# Reading a nanobody interface with a putative pterin-4-alpha-carbinolamine dehydratase

The target is a putative pterin-4-alpha-carbinolamine dehydratase from Archaea: MSSLEKLASEKSIERKGIPPMTKKEAEPLLQVLHGWTLSDGSIEKEFQFKSYLAGLDFAYSVGKIAEEQDHHPDILIRWRRVKLTLSTHSVKGLSQNDFIVAAKSEVKYRETSPG

The starting nanobody, numbered sequentially along its chain: QVQLVESGGGLVQPGGSLRLSCAASGFTSPSDRVDTMGWFRQAPGQGLEAVAAIILFLETAYYADSVKGRFTISRDNSKNTLYLQMNSLRAEDTAVYYCAASKRMHLTTPGSFDYWGQGTLVTVSS

Folding the sequences together gives this model.
Amino acid sequence: MSSLEKLASEKSIERKGIPPMTKKEAEPLLQVLHGWTLSDGSIEKEFQFKSYLAGLDFAYSVGKIAEEQDHHPDILIRWRRVKLTLSTHSVKGLSQNDFIVAAKSEVKYRETSPG
Amino acid sequence: QVQLVESGGGLVQPGGSLRLSCAASGFTSPSDRVDTMGWFRQAPGQGLEAVAAIILFLETAYYADSVKGRFTISRDNSKNTLYLQMNSLRAEDTAVYYCAASKRMHLTTPGSFDYWGQGTLVTVSS
Repeated sequence: MSSLEKLASEKSIERKGIPPMTKKEAEPLLQVLHGWTLSDGSIEKEFQFKSYLAGLDFAYSVGKIAEEQDHHPDILIRWRRVKLTLSTHSVKGLSQNDFIVAAKSEVKYRETSPG
Repeated sequence: QVQLVESGGGLVQPGGSLRLSCAASGFTSPSDRVDTMGWFRQAPGQGLEAVAAIILFLETAYYADSVKGRFTISRDNSKNTLYLQMNSLRAEDTAVYYCAASKRMHLTTPGSFDYWGQGTLVTVSS
């Protein structure tokens, strides 16, 4: 299994009292996620699609992931682009759950053969 | 219960090498699973500093800037043992070194580590 698939296989968990991940802690996880950027307490990526409905189908799949993991991205749909933004309110920044849901979304995107 | 026991500390001259070991045992429950193991150090009169860590399921190593290129973290899966190979040692590496493990993917935040060893002293002196 690739590093992306290994990360995507993890489950989101909640643990109180843990500080947000630092940039140093986020960097190895960002290296696993191709094309994601770090922005003031969040990670985000914009995905391209050949049709509006392909973007909606992806967004729905991400929504199902979010419900299963009880960890929900912001999903912005603009024409044939879908932007995912992940952060963790309980730590006011990034947690490993943000990277887990991002990785699961990446695997889903790759499965649908982006066009 | 989870136990971490460090060994391999001692006195070494500048430029020398040491290999620290951390024997991990007592993982008897699924709730004891850890995602990260690593090494922290504390010099006399100083706070705790993260040295190196590994996210076990990714097998990806992480190093503090002060030790990159000199220290290597590794794991022997068959023996449940974490290692820290310390080369080109300097006086500023003098500290008590602690093995630690976390149920989370945090690497540098002591408060996120759930299990701690007792520490092993490393002294780098002429």

Every structure here is computed, and every statement about binding is inferred from those models rather than measured.

## The aromatic residues of CDR2

What does Y62L, a leucine in place of a CDR2 tyrosine, do to the starting template?

Prediction: Computed binding goes down. In the template, the binder's Tyr62 rests against the target's Lys24. The candidate cannot be placed reliably on the target, so its contacts are unknown. Leucine may be a poor substitute for a broad, flat ring.

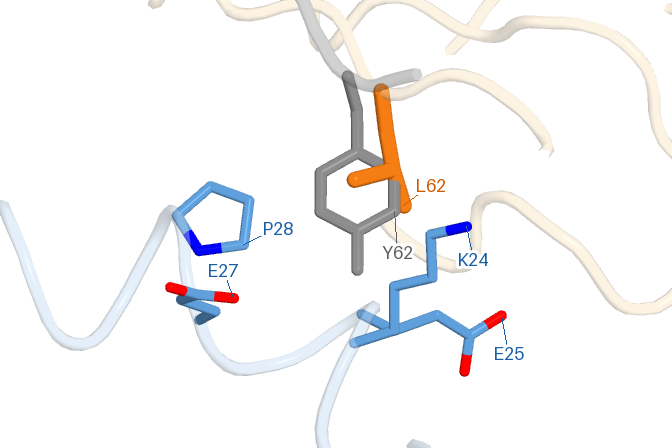
Y62L is shown with the old side chain in gray, the new one in orange, and target Lys24, Glu25, Glu27 and Pro28 in blue. These views use one predicted model apiece and draw its polar contacts as dashes; the text follows the consensus of the predictions, so the two can differ.

How does isoleucine fare at the same position, in Y62I?

Prediction: This substitution is also predicted to be damaging. Again the model finds no trustworthy arrangement to compare with tyrosine's packing on target Lys24. The two aliphatic candidates together suggest that being hydrophobic is not enough here. Tyr62 stays.

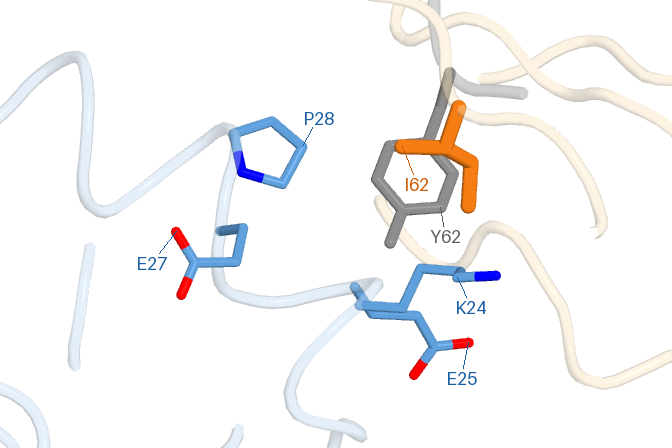
Y62I appears beside target Lys24, Glu25, Glu27 and Pro28.

What if F57R exchanges a CDR2 phenylalanine for arginine?

Prediction: Computed binding falls, and the template is unchanged. The binder's Phe57 lies across target Lys6, Leu7 and Glu10. Arginine could in principle pair with that glutamate, but the modelled complex is too uncertain to show it. The ring may simply suit the hydrocarbon parts of these side chains better.

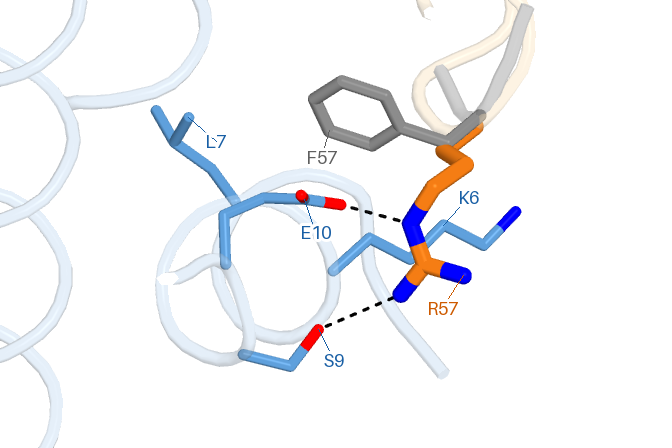
F57R is drawn with target Lys6, Leu7, Ser9 and Glu10.

## CDR3 and the target's loop

What follows when R104L replaces a CDR3 arginine with leucine?

Prediction: Computed binding goes up sharply, and this candidate becomes the template. The binder's Arg104 lies against target Ile13, Arg15 and Ile18; Leu104 keeps the contacts with Arg15 and Ile18. Leucine plausibly helps by removing a positive charge beside the target's arginine while offering a nonpolar surface. The gain comes even though binder Met105 leaves target Leu29 and binder His106 loses its hydrogen bond to the backbone of target Pro19.

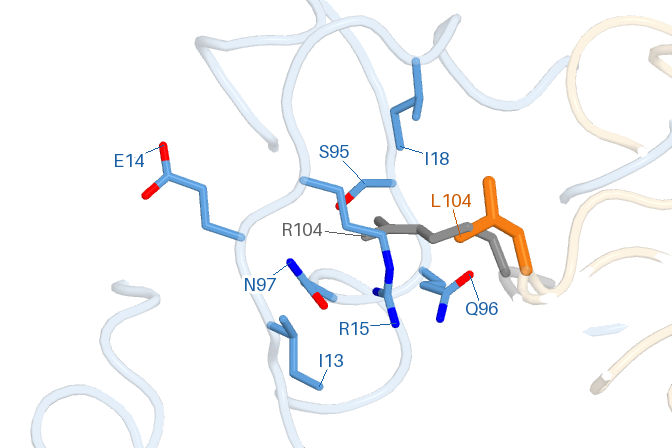
R104L is shown among target Ile13, Arg15, Ile18 and Gln96.

Farther along CDR3, does it matter when S112A removes a hydroxyl group?

Prediction: The substitution is predicted to be advantageous and is carried forward. The binder's Ser112 only grazes target Pro19, whereas Ala112 settles against it, probably because a methyl group suits proline's nonpolar ring. Binder His106 also trades its packing on that proline for a restored hydrogen bond to its backbone.

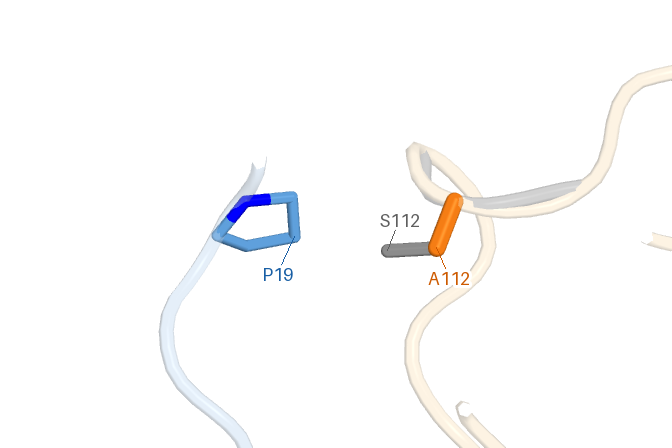
S112A appears next to target Pro19.

## CDR2 and CDR3 across the site

Back in CDR2, what is the effect of tyrosine in place of leucine, L58Y?

Prediction: Computed binding drops steeply, so Leu58 stays. The leucine sits against Ser3, Lys6 and Leu7 in the target's first helix. Tyrosine keeps Ser3 but exchanges the others for target Leu29 and Val32. Some CDR3 contacts are gained, yet binder Phe57 loses target Glu10 and binder Ala112 loses target Pro19. A rigid ring may fit poorly here and shift the rest of the interface.

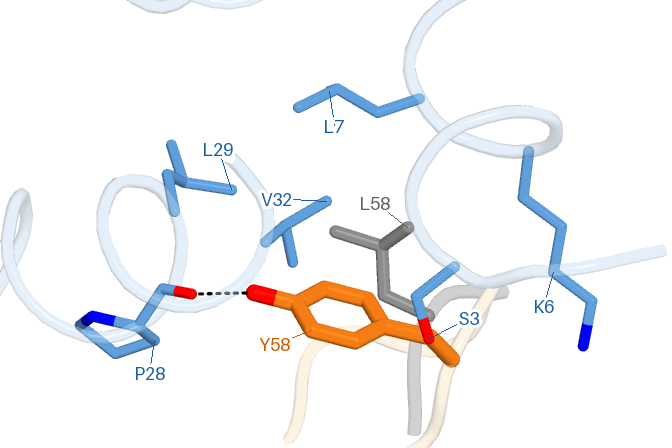
L58Y is drawn with target Ser3, Lys6, Leu7, Leu29 and Val32.

How does the template respond to a negative charge in CDR2, with F57E?

Prediction: Computed binding goes down. Where the binder's Phe57 covers target Lys6, Leu7 and Glu10, glutamate hardly reaches Lys6, and neighbouring binder Leu58 loses target Ser3. Since either charge does worse than phenylalanine, nonpolar packing seems to be this position's job. Phe57 is kept.

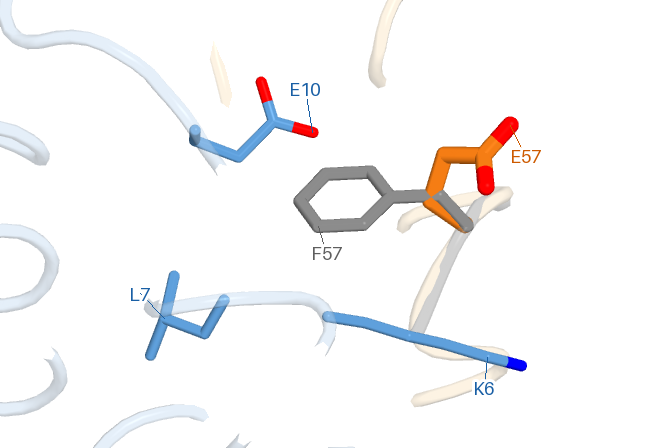
F57E is shown beside target Lys6, Leu7 and Glu10.

What happens when H106P puts a proline into CDR3?

Prediction: It is predicted to be severely damaging and is dropped. The binder's His106 hydrogen-bonds to the backbone of target Pro19 and leans on Met21 and Glu25. Proline manages only a faint contact with Glu25, and several CDR2 contacts disappear, although others form. Proline cannot donate a hydrogen bond and restricts the backbone; either property could contribute.

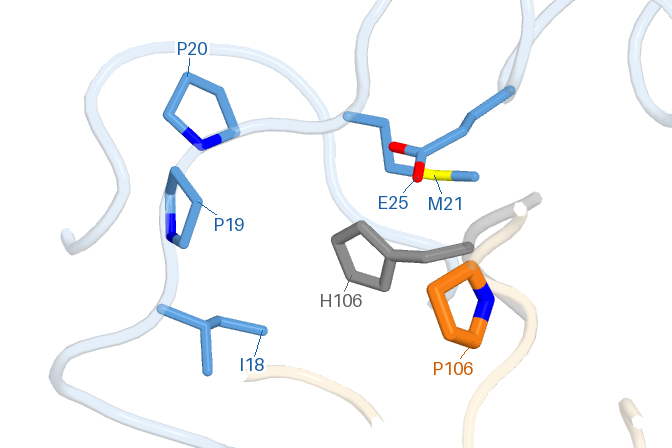
H106P appears with target Pro19, Met21 and Glu25.

What does a histidine do at position 112, in A112H?

Prediction: Computed binding goes far down, and Ala112 remains. Alanine touches target Pro19, while histidine reaches both Pro19 and Ile18. Other binder residues give way, however: Leu104 loses target Ile18, and Thr109 and His106 lose their packing and hydrogen bond, respectively, with target Pro19. The larger side chain appears to crowd its neighbours off the target's loop.

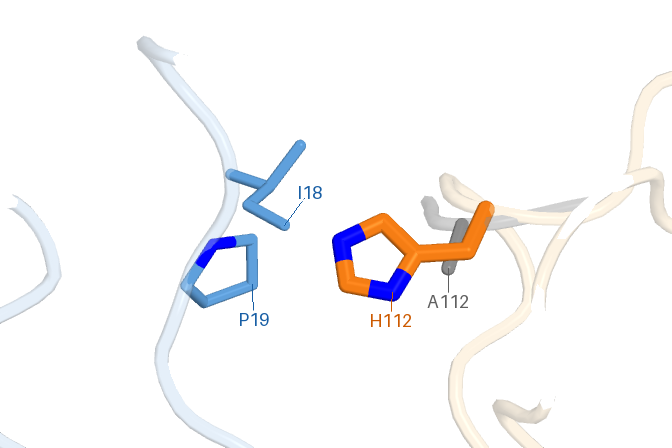
A112H is drawn against target Ile18 and Pro19.

## The leucines of CDR2 and CDR3

Where does L58M, with its unbranched methionine, leave the design?

Prediction: The substitution is predicted to be tolerated, with no clear gain, so the template keeps leucine. Methionine gives up target Ser3, holds Lys6 and Leu7, and adds Leu29 and Val32. Tyrosine also reaches Leu29 and Val32, so the difference may lie in a flexible chain that can stay on Lys6 and Leu7.

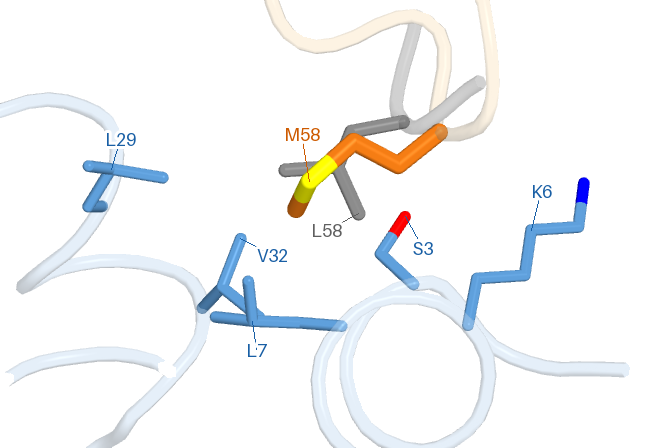
L58M is shown among target Ser3, Lys6, Leu7, Leu29 and Val32.

What comes of L107R, an arginine in the middle of CDR3?

Prediction: A large fall in computed binding rules this candidate out. The binder's Leu107 lies on target Glu25 and Pro28, and its backbone hydrogen-bonds to Glu25. Arginine loses that bond and instead bonds to the backbone of target Pro19, resting on Met21 and Glu25. It thus takes over the role of binder His106, which shifts toward target Pro28. This rearrangement probably accounts for the loss.

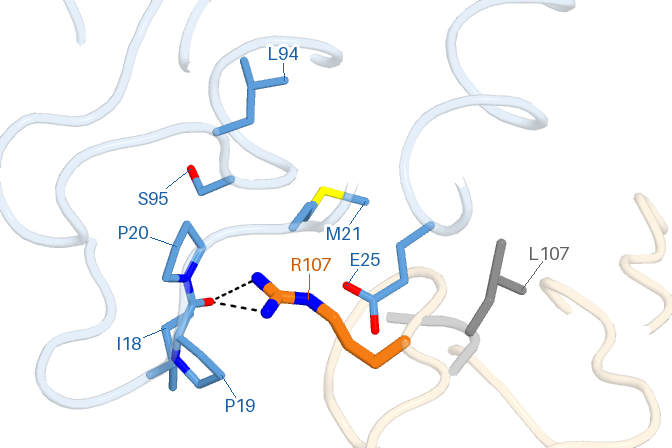
L107R appears with target Pro19, Met21 and Glu25.

How does a small polar ring behave at position 58, in L58H?

Prediction: It is predicted to be strongly damaging and is not adopted. Histidine hydrogen-bonds to target Ser3 and the backbone of Pro28, and touches Pro28 and Val32, but abandons leucine's contacts with Lys6 and Leu7. Even a new salt bridge from binder Asp65 to target Lys24 does not compensate. As with tyrosine, leaving Lys6 and Leu7 seems costly, and CDR3 loses some of its hold on target Pro19.

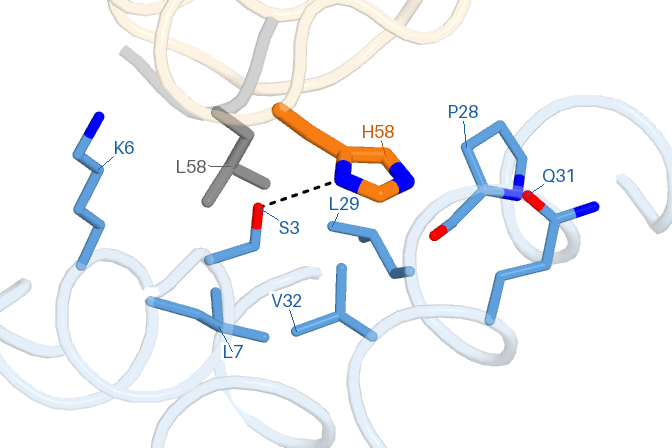
L58H is drawn with target Ser3, Lys6, Leu7, Pro28 and Val32.

And what of an aromatic side chain at position 107, with L107Y?

Prediction: Computed binding goes down markedly, and Leu107 stays. Tyrosine preserves leucine's contacts with target Glu25 and Pro28 and adds a hydrogen bond to the backbone of Lys24, so the local contacts do not explain the result. The cost may arise in the binder's CDR2, where Ile55, Leu58 and Tyr62 lose target Leu29, Leu7 and Lys24, respectively.

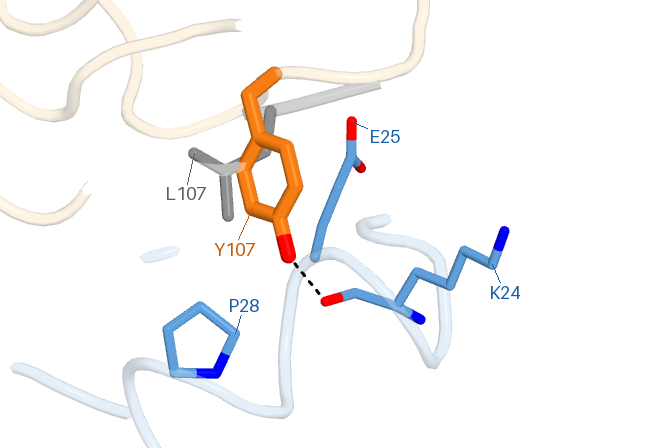
L107Y is shown beside target Lys24, Glu25 and Pro28.

## Along the target's helices

What changes when T60V swaps a hydroxyl for a methyl group in CDR2?

Prediction: Computed binding goes up, and Val60 joins the template. Threonine and valine are similar in shape, and both rest on target Pro28. No contact is added, and binder Phe57 even loses target Leu7. A reasonable inference is that a wholly nonpolar side chain matches the proline ring better.

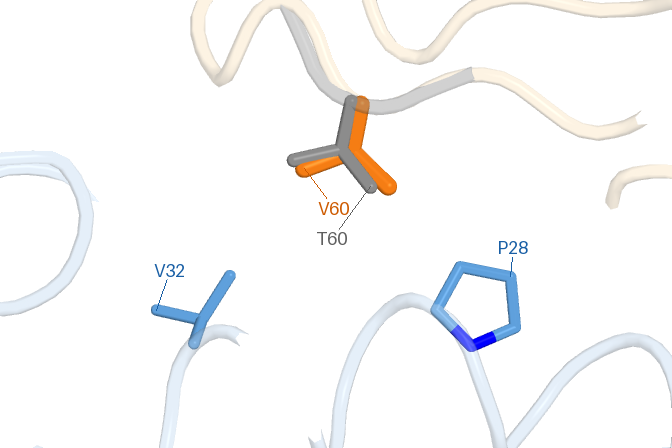
T60V appears with target Pro28 and Val32.

How does Y62W, tryptophan in place of tyrosine, compare with this template?

Prediction: Computed binding is about level, so Tyr62 is retained. Tyrosine leans on target Lys24, whereas tryptophan lies on Pro28. Taken with the leucine and isoleucine candidates, made on an earlier template, this suggests that an aromatic surface matters more than the particular contact with Lys24.

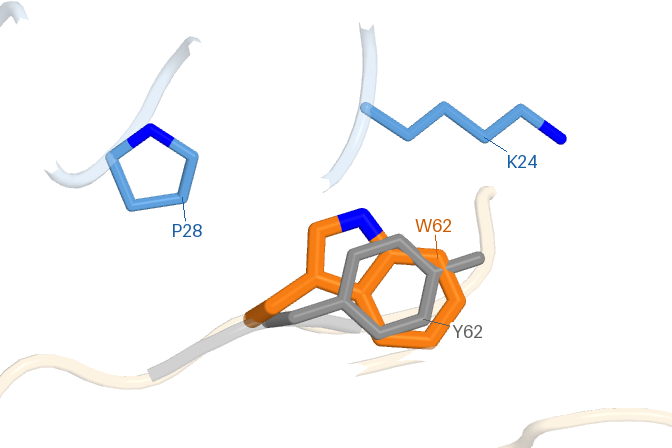
Y62W is drawn beside target Lys24 and Pro28.

What does M105K do by bringing a lysine into CDR3?

Prediction: It is predicted to be tolerated, ranking about the same, and Met105 stays. Both residues touch target Gln96 and hydrogen-bond to it through their backbones. Lysine trades methionine's contact with target Leu7 for a salt bridge to Glu10. Binder Glu59 and Phe57 gain polar contacts with target Lys6, while binder Leu58 loses target Ser3. The new interactions may only just repay the lost packing and the cost of taking charges out of water.

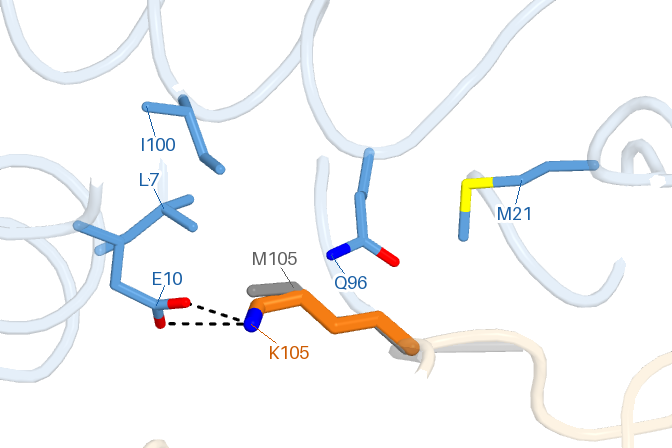
M105K is shown among target Leu7, Glu10, Gln96 and Ile100.

## The whole interface

The best design carries T60V/R104L/S112A. Its computed binding is far above that of the start, and its interface is modelled with confidence.

Its sequence: QVQLVESGGGLVQPGGSLRLSCAASGFTSPSDRVDTMGWFRQAPGQGLEAVAAIILFLEVAYYADSVKGRFTISRDNSKNTLYLQMNSLRAEDTAVYYCAASKLMHLTTPGAFDYWGQGTLVTVSS

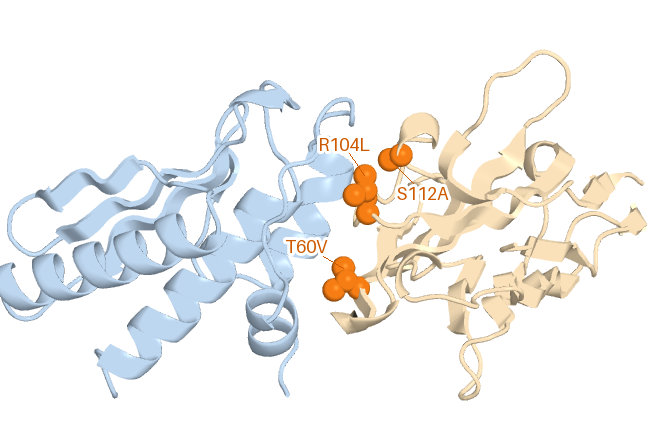
The whole complex shows the target in pale blue and the binder in pale orange, with the T60V/R104L/S112A side chains as orange spheres.

What, then, does this target want? The predictions favor a CDR3 with a polar core: His106 bonds to the backbone of target Pro19, while Leu107, Thr108 and Thr109 hydrogen-bond to target Glu25. Around that core they favor leucine at binder position 104, against target Arg15 and Ile18, and a small alanine at 112, against Pro19. Binder position 105 accepts either methionine or lysine beside target Gln96.

In CDR2, the predictions favor nonpolar cover for the target's helices: phenylalanine at 57, leucine or methionine at 58, valine at 60, and tyrosine or tryptophan at 62. They argue against a charge at 57, a ring at 58, leucine or isoleucine at 62, proline at 106, arginine or tyrosine at 107, and anything as bulky as histidine at 112. Across the site, they favor side chains that fit without displacing their neighbours.